Designing a minibinder for the helical surface of Tlp

How does a small protein grip a surface where oily side chains lie among charged ones? It has to shield the nonpolar groups from water without leaving their polar neighbors buried and unpaired. This is the problem posed by a helical site on Tlp, a small, acid-soluble spore protein from Bacillota.

The target's sequence: MPKQVRPNPDDRSDNVEKLQEMIENTMANIHETEDFLKAHADQMNPEEVAQLEAKNERRREAIEGYRREIQDELKASKE

The starting minibinder, 78 residues long: SFSFIVEYFNEIIGYLLDKDFGGAGRAYEEALERSTSDAQRRLAKRLMRRLLKALSPKDRASFHAAFKQVLKEAKAAQ

In silico complex, binder last:
Amino acid sequence: MPKQVRPNPDDRSDNVEKLQEMIENTMANIHETEDFLKAHADQMNPEEVAQLEAKNERRREAIEGYRREIQDELKASKE
Amino acid sequence: SFSFIVEYFNEIIGYLLDKDFGGAGRAYEEALERSTSDAQRRLAKRLMRRLLKALSPKDRASFHAAFKQVLKEAKAAQ
């Protein structure tokens, strides 16, 4: 029996699972920021509010990129 | 094959980001319907449970209400 197992750097199932976890973590960060704004925005400088909203928009853009990477990984595994 | 389940979950993520809980519910129902083995159904349910934990309590409740309606509509169509 082999005494050592090394991860295959091209293992596409590991890549997809890692991307899904990144998406889930980023969604949680969006939620935390939305809750913070809901609780505090009326006590904040409007510019500070806009900066947090822009950060959440970048998080949504990152998730779209991760989703595209998942699609690419799945297409490659079908070939 | 479990890859179709991951494809459905990529779509579900998109619907949830758009707050389209009806779309998310329909995609999840389709993933379950196509999951004819116990192993496929377990994976789909595990992934959905993980994904819902990433949502606010309000969005989780909205998804559950939408999914209940999706199941009701699916039964009515049989």

The binder's first helix lays V6, N10, I13 and L17 along a largely nonpolar strip that includes the target's I23, M27, I63, I70 and L74. Its third helix meets target E24 and M27. All structures here are computed, and the effect of each edit is inferred from how a predictive model rates the interface, with nothing measured. Each round edits the best design so far, called the parent, and is compared with it.

What happens with E7Y+N10L? Binder E7 rests on target L74 and forms a salt bridge with K78, while binder N10 touches target I70 and hydrogen-bonds with R67. The pair is expected to reduce affinity sharply. No reliable bound pose emerges. Losing a charge pair and a polar side chain together is a plausible cause.

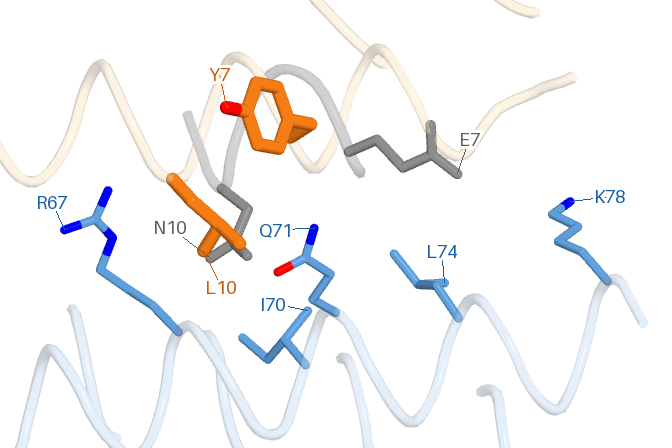
E7Y+N10L, with old side chains gray, new ones orange, and target residues including R67, L74 and K78 blue. The close-ups each come from a single predicted structure, whose polar contacts are dashed; the description keeps to bonds found in a majority of the models.

What about N10L+G14E? Along with the asparagine that bonds to target R67, this replaces a glycine one turn along the helix that only grazes the same arginine. Again the edits are expected to reduce affinity greatly. The binder's placement is uncertain, and this round alone cannot divide the blame.

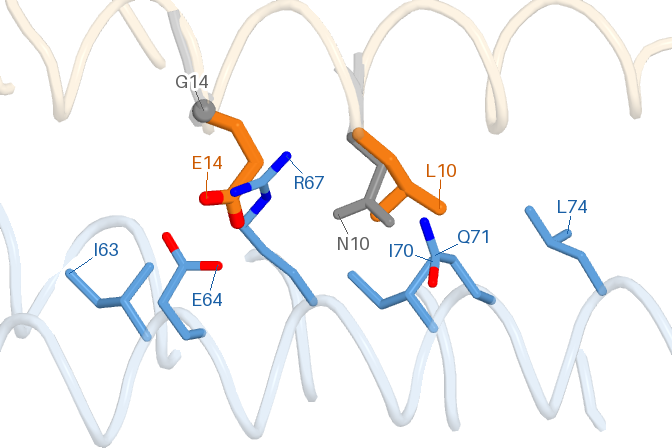
N10L+G14E laid onto the parent's pose, near target E64, R67 and I70.

What does G14E do alone, putting an acid where glycine just reaches target R67? It is expected to reduce affinity steeply, and the complex has no dependable geometry. Glutamate can pair with arginine, but it needs room to do so, and the helices may sit too close here. Nearby target E64 could also repel it.

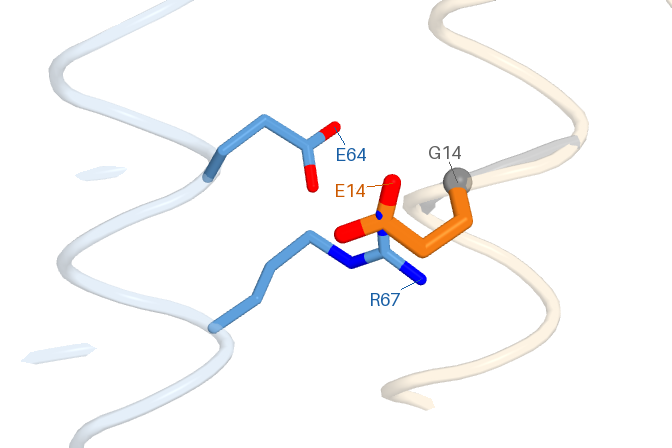
G14E laid onto the parent's pose, beside target E64 and R67.

And N10L alone, exchanging the amide against target R67 and I70 for a hydrocarbon of similar size? This is expected to reduce affinity, though less severely than either pair containing it. The new contacts cannot be read with confidence, but leucine's side chain cannot replace asparagine's hydrogen bond to the target backbone, which probably matters.

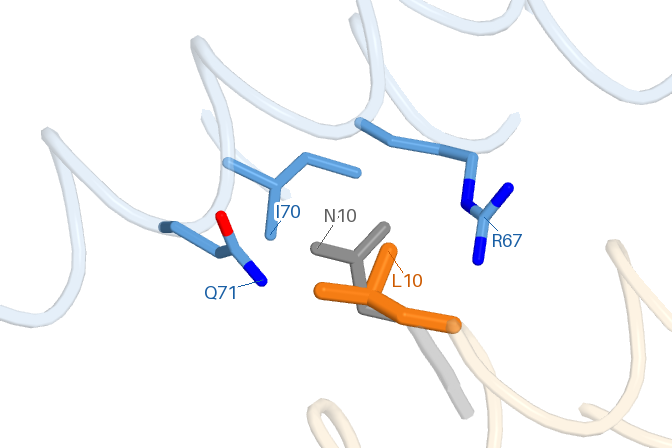
N10L beside target R67, I70 and Q71.

How does a loop position respond to K19Y? In the parent, binder K19 forms a salt bridge with target E34. Tyrosine is expected to reduce affinity. The resulting pose is uncertain, so we can only infer that a neutral ring is a poor substitute for a positive charge facing an acid.

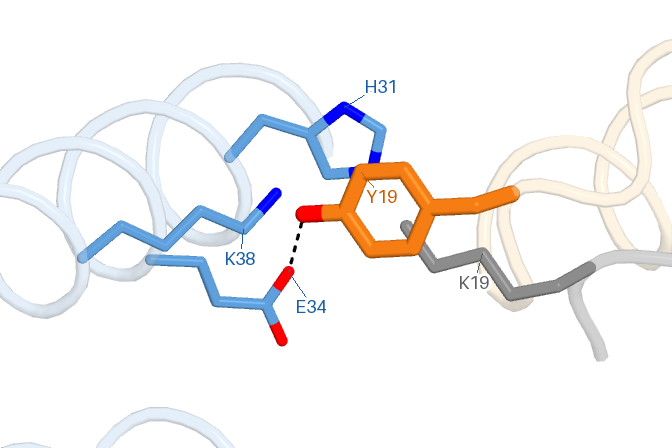
K19Y with target H31, E34 and K38.

What if both contacting helices change, through L17N+R50L? Binder L17 sits against target M27 and I63, and binder R50, on the third helix, lies along target E24 and pairs with its charge. We expect these edits to reduce affinity by a wide margin. No trustworthy pose results. Either could be a mismatch, since one offers an amide to a nonpolar patch and the other a hydrocarbon to an acid.

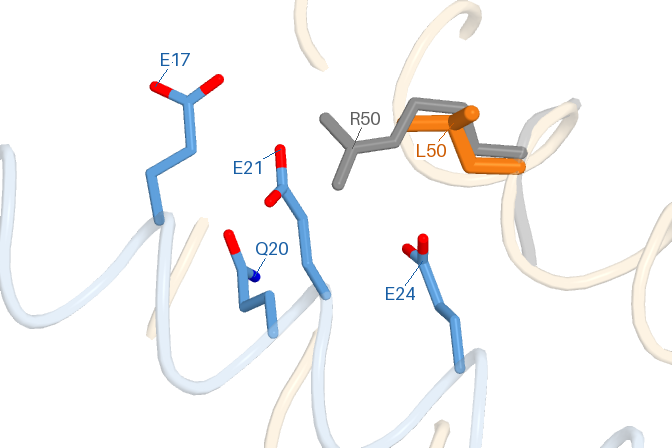
R50L laid onto the parent's pose, near target E17, Q20 and E24.

What does an uncharged replacement, G14V, do where glycine skims target R67? Valine is expected to reduce affinity, less drastically than glutamate, and leaves the binding geometry unresolved. Charge therefore seems to be only part of the difficulty at this position. Crowding would fit both results.

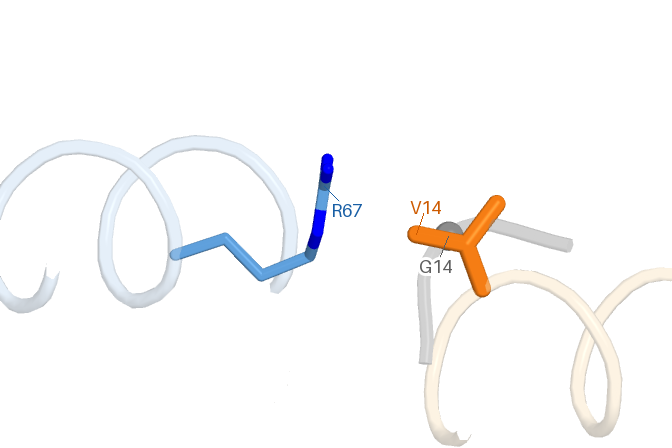
G14V next to target R67.

Can bulk be shifted between helices with I13S+A54I? Binder I13 leans on target I23 and R67, and the small binder A54 touches target E24. The exchange is expected to reduce affinity. Without a dependable pose, two readings remain open: serine may uncover a nonpolar patch, or isoleucine may crowd a space that suits alanine.

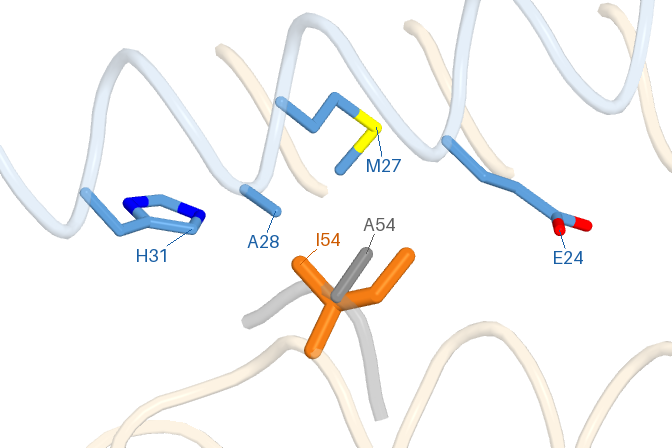
A54I among target E24, M27, A28 and H31.

What follows from N10L+H64K? Binder N10 bonds to target R67, whereas binder H64, on the fourth helix, has no consistent partner on the target. The combination is expected to reduce affinity heavily, and its placement is unreliable. Since N10L alone costs less, H64K appears to add a penalty, which the contacts do not explain.

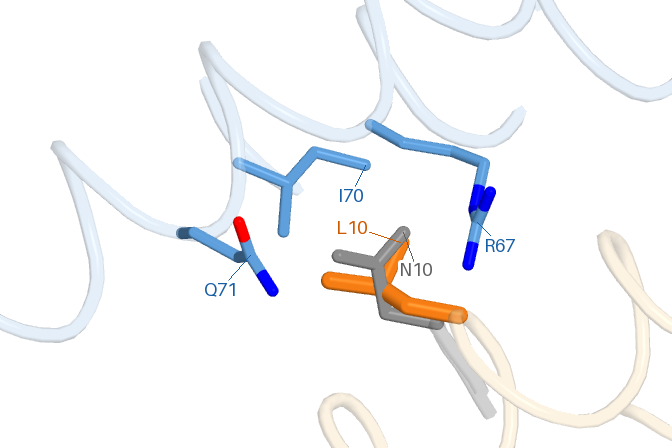
N10L from this pair, with target R67, I70 and Q71.

What difference does a hydroxyl make, as in F9Y? Binder F9, on the first helix, only brushes target Q20. This edit is expected to enhance affinity greatly, and the variant becomes the parent. Y9 settles against target Q20 and hydrogen-bonds both to its backbone and to target E24. Elsewhere, binder L16 gains contact with target M27 and binder R50 adds a salt bridge to target E17, while binder V6 leaves target V16. Tyrosine probably suits this spot because it keeps the ring while giving the surrounding polar groups a partner.

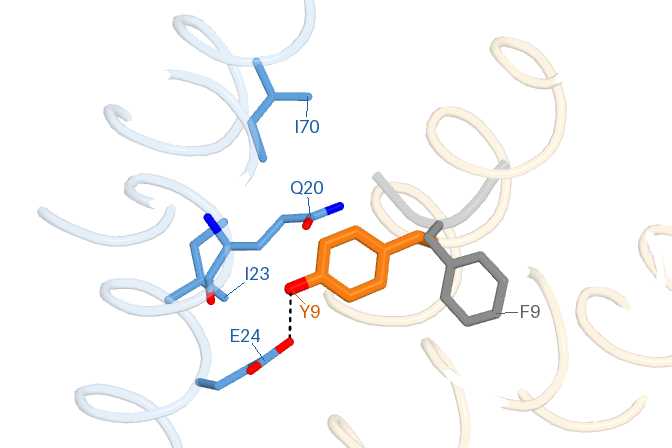
F9Y with target Q20, I23, E24 and I70.

How does N10L fare with Y9 present? Binder N10 still touches target I70 and bonds with R67. Leucine is expected to reduce affinity sharply. This time the contacts are readable: L10 lies against target R67, I70 and Q71 and keeps the bond made by its own backbone, but the bond to the backbone of R67 is gone. Binder L16 and A54 also lose their contacts with target M27 and E24, suggesting a shift that the added contact does not repay.

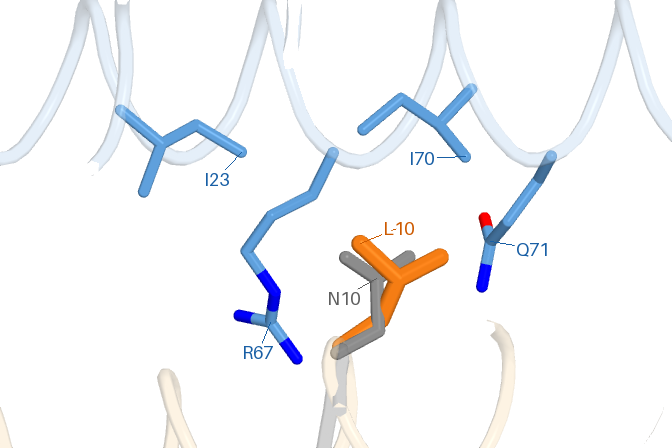
N10L among target I23, R67, I70 and Q71.

What should we expect of G14W+R50M? Binder G14 scarcely meets target R67, and binder R50 now bridges to target E17 and E24. Together the edits are expected to reduce affinity greatly, with no convincing pose. Tryptophan may worsen the crowding suspected at the glycine, and methionine cannot form salt bridges, but their shares are unknown.

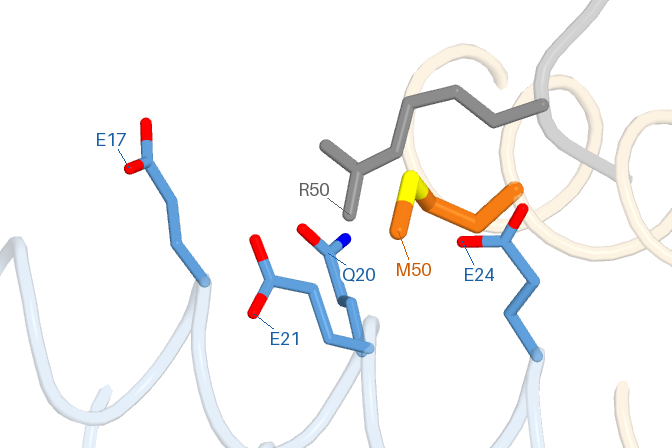
R50M facing target E17, Q20, E21 and E24.

And if R50A simply trims the arginine that pairs with target E17 and E24? That single edit is expected to reduce affinity steeply. Alanine still touches target E24, but the salt bridges vanish. Mere contact seems insufficient here, as this acidic patch likely needs a positive charge with some reach.

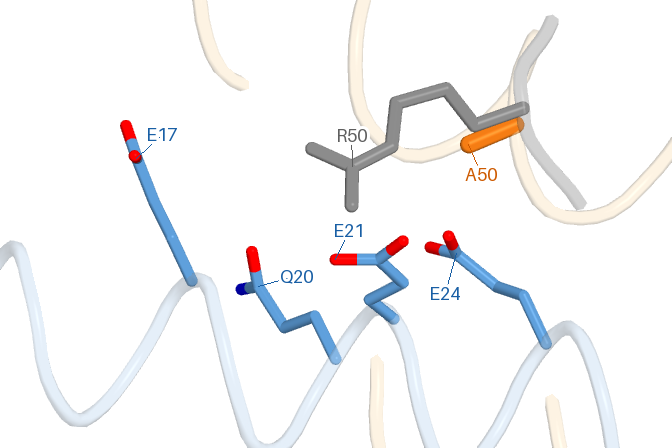
R50A opposite target E17, Q20, E21 and E24.

What comes of R50E+L51Y? It reverses the charge facing target E17 and E24 and enlarges the neighboring leucine, which rests on target M27. This pair is expected to reduce affinity severely. The binder cannot be placed reliably. Repulsion between acids is a natural explanation, although the tyrosine may contribute.

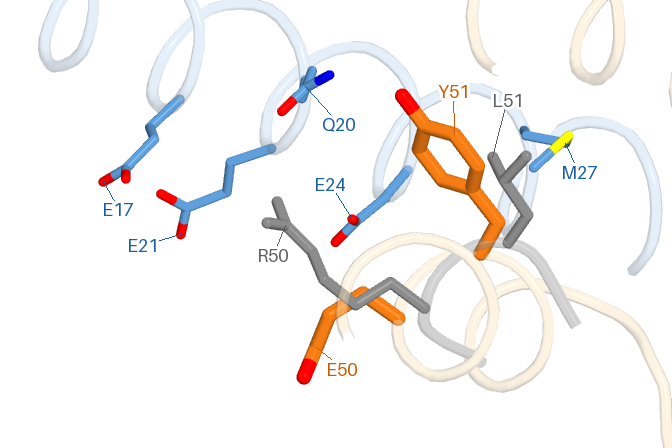
R50E+L51Y with target residues including E17, E24 and M27.

How about Y9F+E11T? Binder Y9 hydrogen-bonds with target Q20 and E24, while binder E11 makes only glancing contact with target R67. The edits are expected to reduce affinity by a large margin. F9 hardly reaches target Q20, and T11 remains as peripheral as the glutamate. Given the earlier F9Y round, the missing hydroxyl is the likely cause, though E11T is not examined alone.

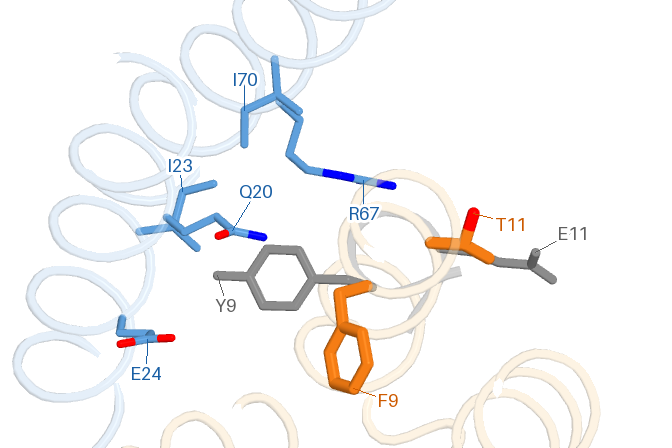
Y9F+E11T with target residues including Q20, E24 and R67.

What happens with N10L+L47Y? Binder N10 holds the backbone of target R67, and binder L47, on the third helix, lightly touches target Q20. This combination is expected to enhance affinity, and both edits join Y9 in the new parent. Y47 rests on target Q20 and hydrogen-bonds to it, and binder R50 gains a bond to the same glutamine. L10 again meets target R67, I70 and Q71, while binder I13 loses contact with R67. Because N10L alone fares so poorly on the same parent, the difference points to L47Y, probably through the polar network around target Q20. Whether leucine helps once Y47 is present remains unknown.

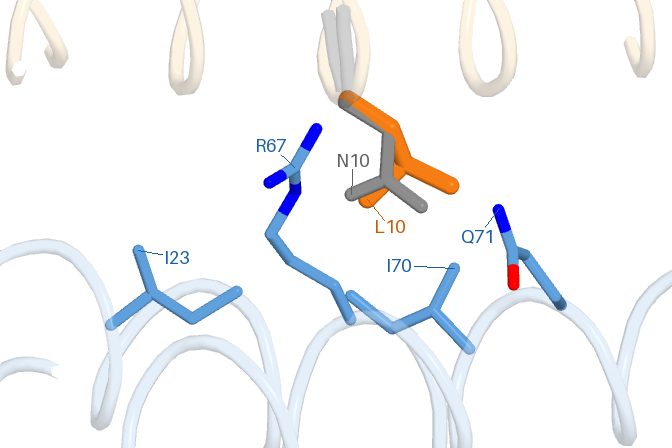
N10L from this pair, beside target I23, R67, I70 and Q71.

What do two more leucines contribute, judging by L51V+L55N? Binder L51 contacts target M27, and binder L55, in the following loop, lies against target H31. The pair is expected to leave affinity about unchanged, so the parent stays. V51 no longer reaches target M27 and merely grazes E24, and binder L16 also loses M27. N55 stays against target H31 and adds a hydrogen bond to it, which may offset the lost nonpolar contact.

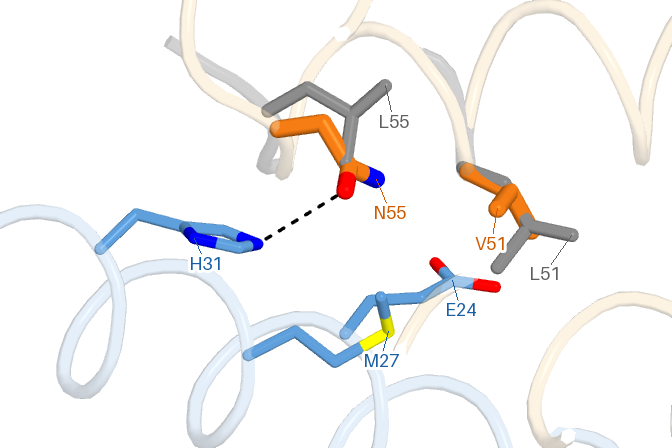
L51V+L55N with target E24, M27 and H31.

What is the effect of V6W+A54S? Binder V6 rests on target L74, while binder A54 now only skirts target E24, M27, A28 and H31. These edits are expected to reduce affinity greatly. W6 spreads across target V16, Q20, I70 and L74, and S54 touches target A28 and bonds to the backbone of E24. However, binder Y9 and Y47 lose their hydrogen bonds to target Q20, and binder R50, now lying against that glutamine, loses its salt bridge to target E17. The added contact seems to disturb a more valuable polar network, though neither edit is isolated.

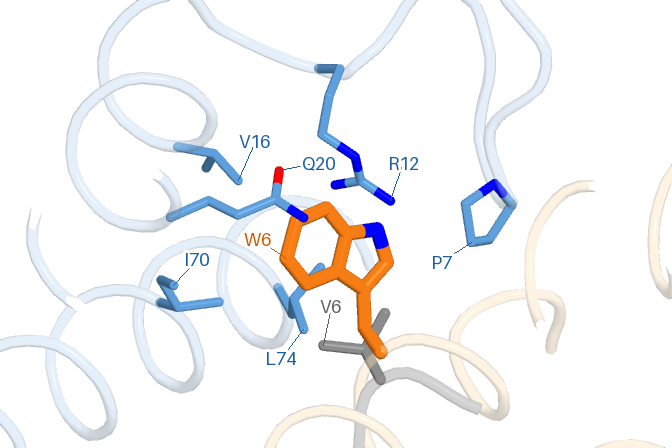
V6W with target residues including V16, Q20, I70 and L74.

The best design overall carries F9Y+N10L+L47Y, which together are expected to enhance affinity greatly over the start, and its interface is predicted with confidence.

Its sequence: SFSFIVEYYLEIIGYLLDKDFGGAGRAYEEALERSTSDAQRRLAKRYMRRLLKALSPKDRASFHAAFKQVLKEAKAAQ

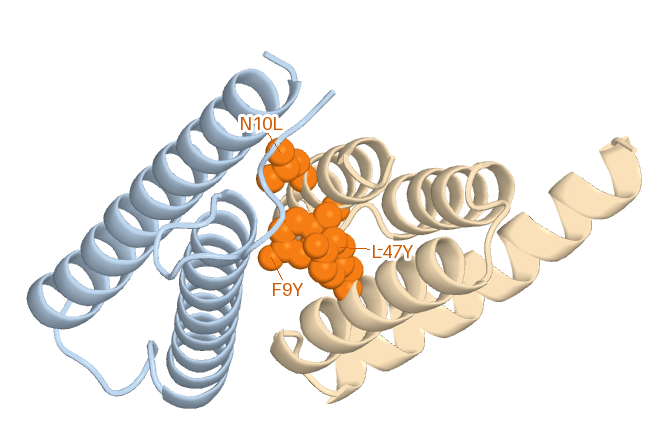
The whole final complex, with the target pale blue, the binder pale orange and the side chains changed by F9Y+N10L+L47Y as orange spheres.

So what does this target want from a binder? The predictions favor a polar network around target Q20, E24 and E17, served by tyrosines at binder positions 9 and 47 and arginine at 50. Beside it, nonpolar side chains at binder positions 6, 13, 16, 17 and 51 cover the target's oily strip. Toward the edges, binder K19 pairs with target E34, and binder E7 with target K78. Binder position 10 favors asparagine when changed alone, with leucine succeeding only alongside Y47, and positions 51 and 55 tolerate valine and asparagine together.

The predictions also favor keeping glycine at binder position 14 and the positive charges at 19 and 50. Less certainly, since the evidence comes from paired edits, they discourage polar residues at binder positions 13 and 17, and added bulk that gains contact at the expense of the hydrogen bonds around target Q20.